# Fitting a minibinder to ribosome-recycling factor

A tryptophan sits in a loop of the target, offering a broad aromatic ring for a binder to lean against, and a second one lies in another loop of the same site. The target is ribosome-recycling factor from Bacteria candidate phyla, and the binder has 64 residues. All structures and binding outcomes here are computed, and none has been measured.

Target sequence: MVTQVVSAADGRMDKAIEHLKDELNSLRTGRAQTSMVENIMVEQWGQQTPLKAVATITTPDAQTITISPWDKNLVAVIEKTIREDQALGLNPASDGNAVRLNVPPMTEERRRQIVKELGNKVEQCNISLRNIRHDVLNEVKKLEKDKQATQDDMKFAEQSLNKKIDQYKQKITDIAKAKEAELMTV

Starting binder: GTENMFEGFRRVADYFIENGTARQLRKTYEKMAEYVAATDLSEELREKHARVGRRVLDAILEKL

Folding the sequences together gives this model.
């Protein structure tokens, strides 16, 4: 019973980790990534079609995106669509066969701001873990009060939960370090 | 090449099968059929386009 309550916390902690990963994915890294452009819609045959369906998109280096449509008639359309995308803010160049984008390096000031945002998101995830720990310990305490667990069971559960929390905190640290390293790879 | 054009049609068809309307699928089918009719394709590539075409037509019926 107590071990099942402690084991059930894994699902909640996993969801907290997935939420952190989703939030970190929204942080722009300042390097060329196909995800920056792959969902841009272009008109083909009178209908809106995502760029990834009409072109091969590659990153030959950290600051270059190359878009090679399988229909070369789309090169001009793709170039115009990207040039007019104010949110993307990239200046495309074409050679008639492909569109090339130069992704400018991230400024040091912007990098520091993103690292601060990263730290805030990590702290929010740590708060979630602390709340989960509190809820699980309260559930275990209730089992002991209802005579469904002993005080020794409670002590073992607390030790097991603390070990789980430490493991998940290490996962958070690893995720944050990987994102920080990604931000520094420009 | 003719291999690149097949992959292009397959990718567009896959996108609209999942996310599109019957009208978008009809347009895709029409453009692929025009390409196949106007291009000297190997028997293998002709058959590959036919398989994608059948998937598109089936998806059209499901969306009606």
């Amino acid at each position: 019973m107590v071990t099942q309550v402690v084991s059930a916390a894994d699902g909640r902690m996993d969801k907290a980790i997935e939420h952190l990963k989703d939030e970190l994915n929204s942080l722009r890294t300042g390097r060329a990534q196909t995800s920056m452009v792959e969902n841009i819609m272009v008109e083909q045959w009178g209908q809106q079609t995502p760029l990834k369906a009409v072109a091969t998109i590659t990153t030959p280096d950290a600051q270059t995106i190359t878009i090679s449509p399988w229909d070369k008639n789309l090169v001009a359309v793709i170039e115009k669509t990207i040039r007019e995308d104010q949110a993307l803010g990239l200046n495309p160049a074409s050679d008639g066969n492909a569109v090339r984008l130069n992704v400018p390096p991230m400024t040091e000031e912007r990098r520091r701001q993103i690292v601060k945002e990263l730290g805030n998101k990590v702290e929010q995830c740590n708060i979630s873990l602390r709340n989960i720990r509190h809820d699980v310990l309260n559930e275990v305490k209730k089992l002991e009060k209802d005579k469904q667990a002993t005080q020794d069971d409670m002590k073992f559960a607390e030790q097991s939960l603390n070990k789980k929390i430490d493991q998940y905190k290490q996962k958070i640290t690893d995720i944050a370090k990987a994102k920080e390293a990604e931000l520094m790879t420009v | 090449g003719t291999e690149n054009m097949f992959e292009g049609f397959r990718r567009v068809a896959d996108y609209f099968i999942e996310n599109g309307t019957a009208r978008q699928l009809r347009k895709t089918y029409e453009k692929m059929a025009e390409y196949v009719a106007a291009t000297d394709l190997s028997e293998e590539l002709r058959e590959k386009h036919a398989r994608v075409g059948r998937r598109v037509l089936d998806a059209i019926l499901e969306k009606l």

At the start, the binder's first helix sets M5 and V12 against the target's W70, F9 against its W45, Y15 against its P50, and F16 against its Q47 and T49. The second helix reaches the target's W45 and Q47. Each variant swaps binder residues in the working design, meaning the best one so far.

## 1. K31M

Is K31M predicted to be beneficial, detrimental or neutral?

Result: Neutral. In the second helix, K31 lies against the target's W45. Methionine keeps a long, flexible chain without the charge, but the variant's placement is uncertain, so its contacts cannot be read. The working design keeps lysine.

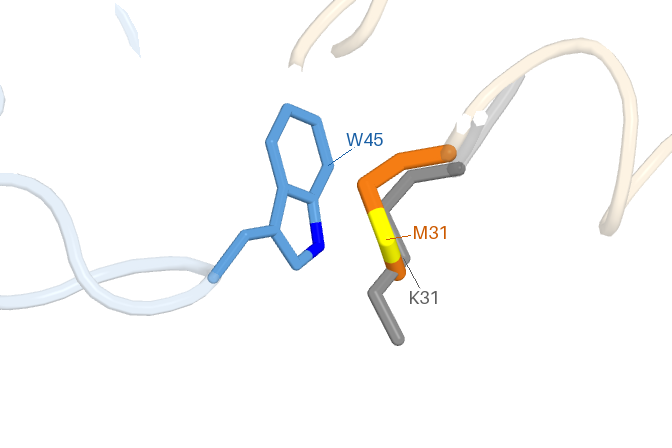
K31M beside the target's W45, with the old side chain gray, the new one orange and target residues blue. Only one of the repeated predictions is pictured each time, with dashes for its possible hydrogen bonds; a bond that most other predictions lack is treated as absent in the text.

## 2. V12I

What would you expect V12I to do to binding?

Result: Essentially no predicted change. V12, in the first helix, rests on the target's W70, while the larger isoleucine meets W45 and V54 instead. Trading one hydrophobic contact for others may come out even. Valine stays.

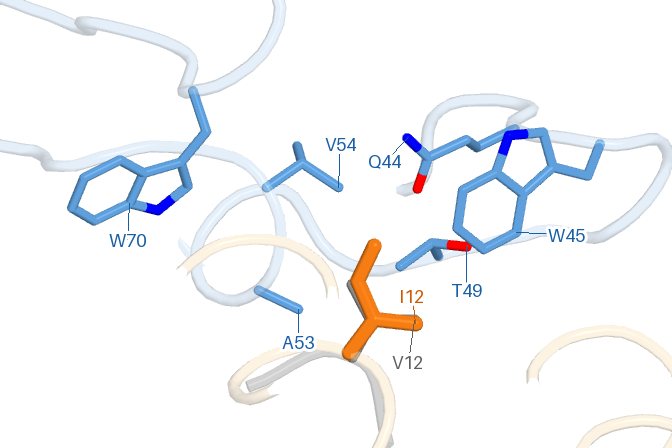
V12I with the target's W45, V54 and W70.

## 3. N4A

If only variants that improve predicted binding are worth keeping, does N4A qualify?

Result: It doesn't; predicted binding is flat. N4, early in the first helix, only grazes the target's W70, as does alanine. The amide seems to contribute little here, and the swap is dropped.

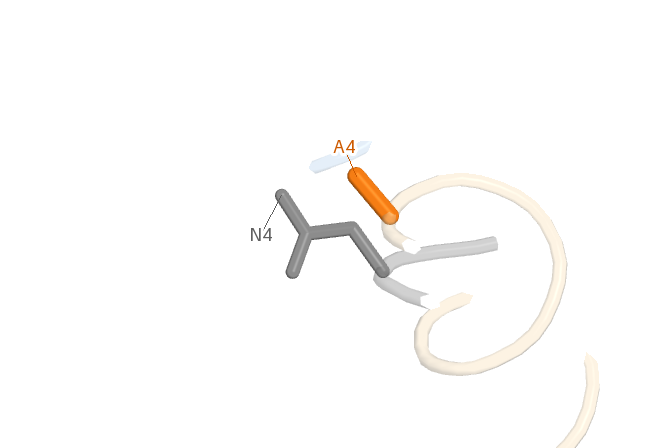
N4A, with no target residue close enough to be drawn.

## 4. N4R

Which label fits the prediction for N4R: beneficial, detrimental or neutral?

Result: Neutral. Arginine reaches farther than asparagine, lying along the target's W70 and hydrogen bonding to the backbone of its P69. The added contacts bring no clear gain, perhaps because holding a flexible side chain still has a cost. N4 remains.

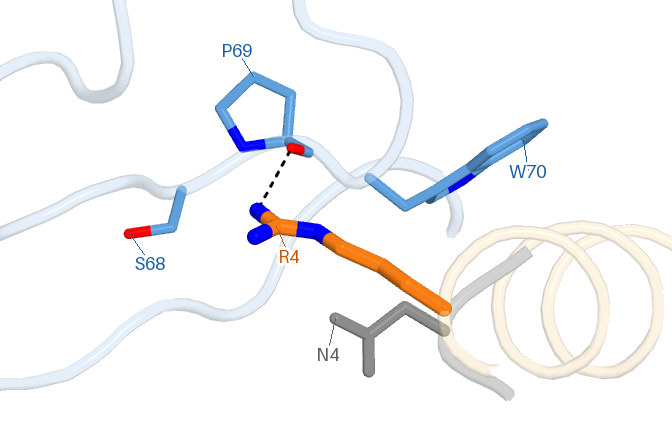
N4R near the target's S68, P69 and W70.

## 5. K31F

If you tried K31F, what outcome would you anticipate?

Result: About the same predicted binding. Phenylalanine could in principle stack with the target's W45, where lysine rests, but the model cannot place this variant reliably. Neither hydrophobic replacement has helped, and K31 stays.

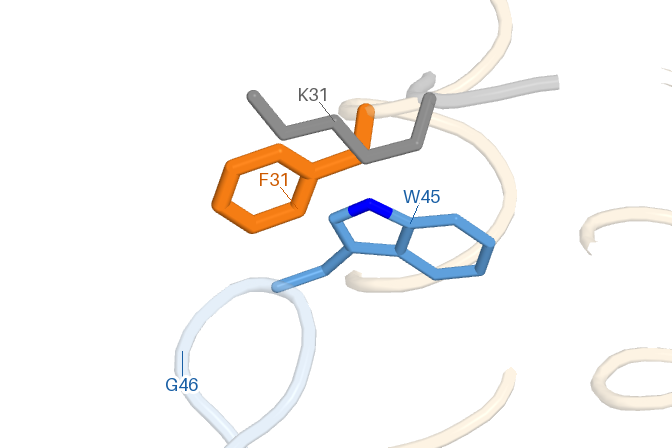
K31F beside the target's W45 and G46.

## 6. G8H

Does G8H earn a place by improving predicted binding?

Result: It does; predicted binding rises sharply. G8, in the first helix, has no side chain and only brushes the target's A53 and W70. Histidine hydrogen bonds to the target's Q44 and nestles against V54, W70 and D71. Nearby, the binder's M5 gains contact with the target's D71, and its E7 and R11 with W70.

A compact ring with polar nitrogens can both fill space and make a hydrogen bond, which plausibly suits this partly polar patch. G8H enters the working design.

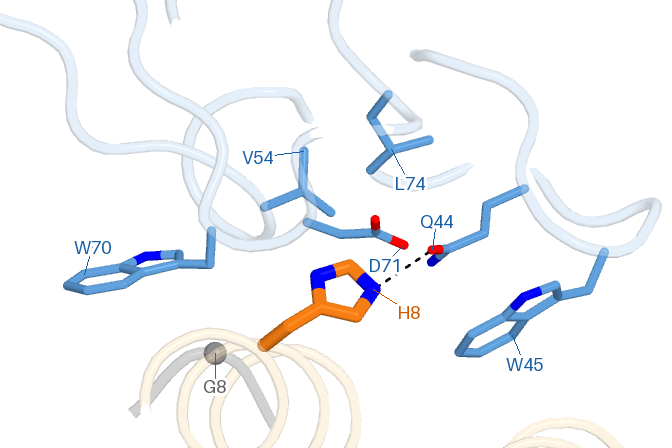
G8H among the target's Q44, V54, W70 and D71.

## 7. R11H

Would the model rate R11H beneficial, detrimental or neutral?

Result: Beneficial. In the working design, R11 of the first helix touches the target's W70 and hydrogen bonds to the backbone of its K52. Histidine gives up that bond and keeps the W70 contact. The contacts alone do not explain the gain, though a shorter, less flexible side chain may settle against tryptophan more readily. R11H is carried forward.

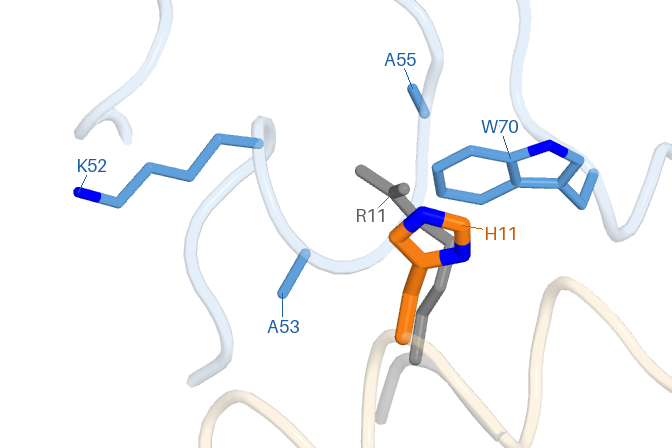
R11H with the target's K52, A53, A55 and W70.

## 8. H8R and K31L

What would you anticipate from H8R together with K31L?

Result: A steep decline in predicted binding. The pair removes H8, which bonds to the target's Q44 and touches V54 and D71, and K31, which lies on W45. The variant has no dependable placement. Arginine may fit poorly where histidine sat, but neither swap is tested alone, so the cause stays open. Both are discarded.

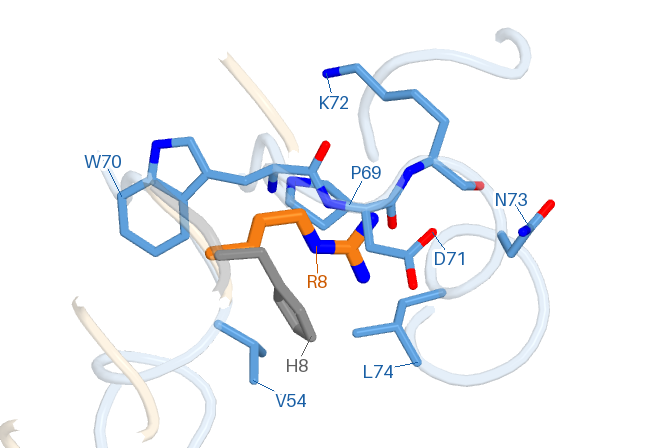
H8R, laid onto the earlier design's pose, near the target's V54, W70, D71 and L74.

## 9. E7M

On a budget that covers only predicted improvements, does E7M make the cut?

Result: It doesn't; predicted binding holds level. E7, in the first helix, leans on the target's W70, and methionine does the same. Removing the negative charge is apparently not enough to help. Glutamate is retained.

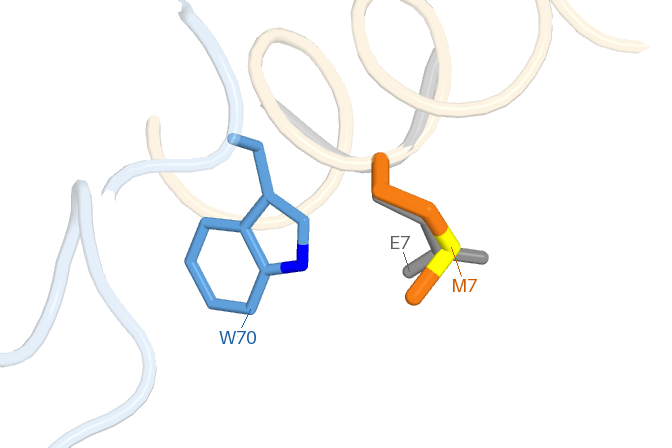
E7M beside the target's W70.

## 10. F9W

Is the forecast for F9W beneficial, detrimental or neutral?

Result: Neutral. Both rings sit against the target's W45. With the bulkier tryptophan, the binder's T28 gains a hydrogen bond to the target's Q47, while its V12 loses the contact it now has with W45. These shifts may cancel, and F9 stays.

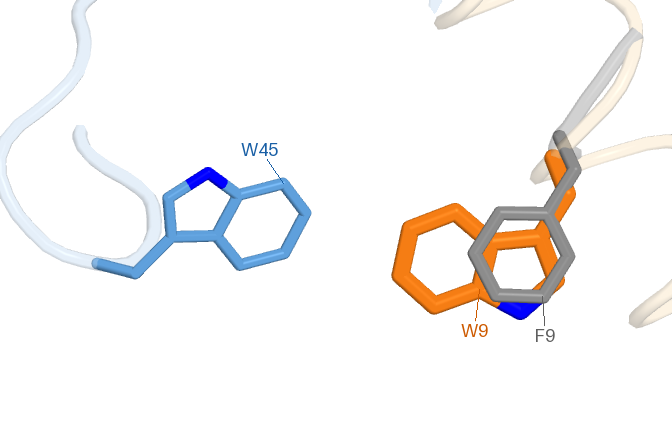
F9W against the target's W45.

## 11. H8Y and T28I

How would you expect binding to respond to H8Y with T28I?

Result: A large predicted drop. Tyrosine replaces the histidine bonded to the target's Q44, and isoleucine replaces a second-helix threonine touching W45. Both are larger, so crowding is possible at either spot, but the modelled arrangement is too uncertain to show it. Neither swap is kept.

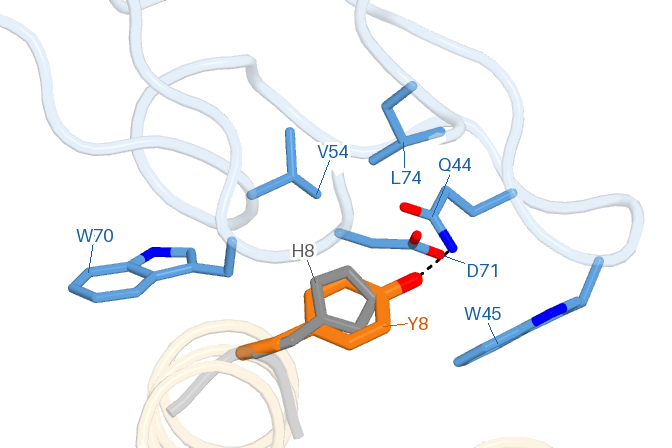
H8Y among the target's Q44, V54, W70 and D71.

## 12. F16K

Does F16K qualify as a predicted improvement?

Result: It doesn't; predicted binding falls steeply. F16, in the first helix, covers T49 on a target strand. With lysine there, the model finds no trustworthy binding position. A flexible, charged chain probably cannot replace the ring's flat hydrophobic face. F16 remains.

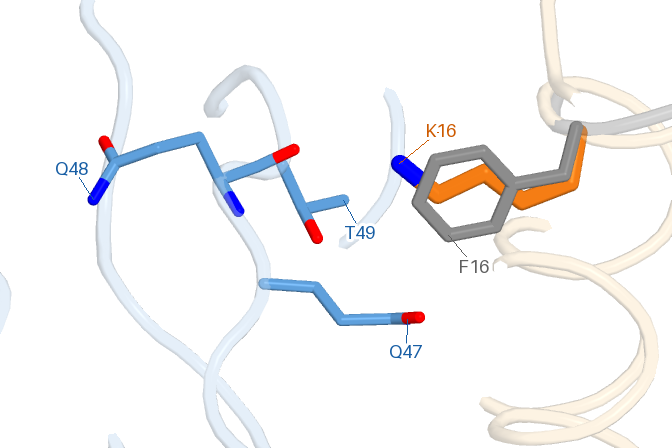
F16K, laid onto the earlier design's pose, by the target's Q47, Q48 and T49.

## 13. E7I and T28V

Taken together, are E7I and T28V predicted to be beneficial, detrimental or neutral?

Result: Beneficial. Isoleucine takes over glutamate's contact with the target's W70. Valine, about the size of threonine but without its hydroxyl, only skims W45 and Q47, where T28 rested on W45. The binder's F16 regains contact with the target's Q47, and the backbone of its Q24 hydrogen bonds to that residue again.

The binder may now sit better around Q47, though the gain cannot be assigned to either swap alone. Both join the working design.

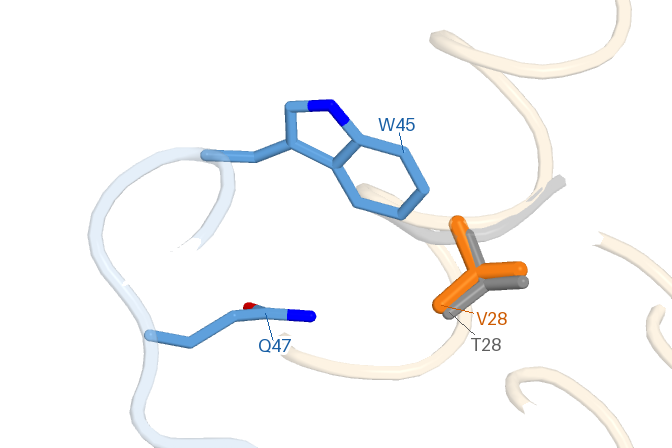
T28V beside the target's W45 and Q47.

## 14. K27I

What would you predict for K27I?

Result: Essentially no change in modelled binding. K27, in the second helix, lies against the target's W45 and Q47, and isoleucine keeps those contacts. This suggests that lysine's hydrocarbon stretch matters more than its charge. K27 stays.

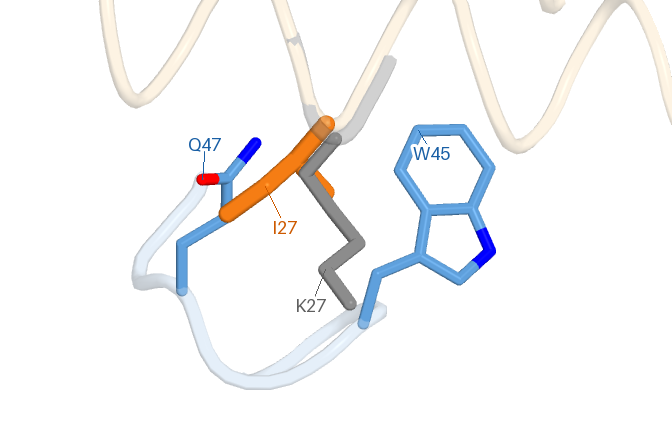
K27I with the target's W45 and Q47.

## 15. F9M and F16Q

If you can pursue only predicted gains, does F9M with F16Q qualify?

Result: It doesn't; predicted binding is far weaker. The pair removes the ring on the target's W45 and the ring on its Q47 and T49, and the complex can no longer be modelled with confidence. The loss echoes F16K, but F9M may also contribute. Both phenylalanines stay.

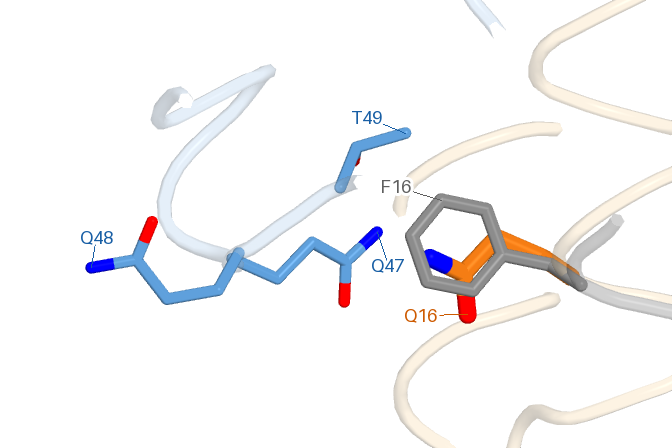
F16Q near the target's Q47, Q48 and T49.

## What this target wants

The best design is variant 13, carrying E7I, G8H, R11H and T28V. Its predicted binding is far better than the starting binder's, and its interface is modelled with confidence.

Final binder: GTENMFIHFRHVADYFIENGTARQLRKVYEKMAEYVAATDLSEELREKHARVGRRVLDAILEKL

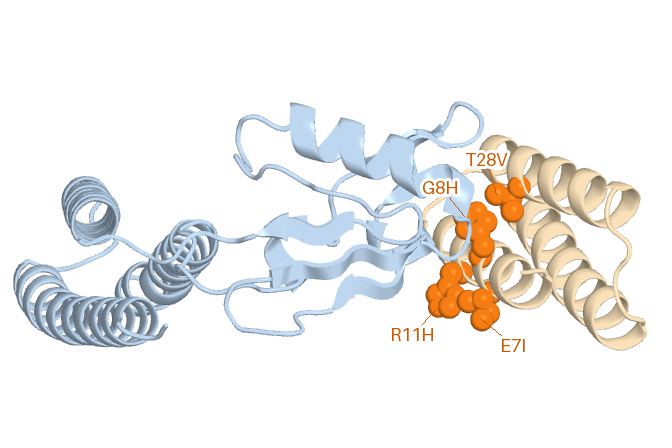
The whole final complex, with the target pale blue, the binder pale orange and side chains that differ from the start as orange spheres.

The predictions favor a first helix that engages both target tryptophans. Histidine at binder position 8 brings the largest gain, bonding to the target's Q44 beside V54 and D71. Against the target's W70, histidine is preferred to arginine at position 11, with isoleucine alongside at 7, a swap favored in combination with valine at 28. An aromatic ring at 9 and a branched hydrophobic residue at 12 meet the target's W45, while phenylalanine at 16 covers its Q47 and T49. The binder's M5 and Y15 also make contact, but are untested.

In the second helix, Q24 bonds through its backbone to the target's Q47, and K27 and K31 lie on W45. The single swaps tried at binder positions 4, 27 and 31 offer no predicted advantage. The predictions argue against trading F16 for a flexible polar or charged residue, and against replacing H8 with arginine or tyrosine, although those position 8 swaps appear only in pairs.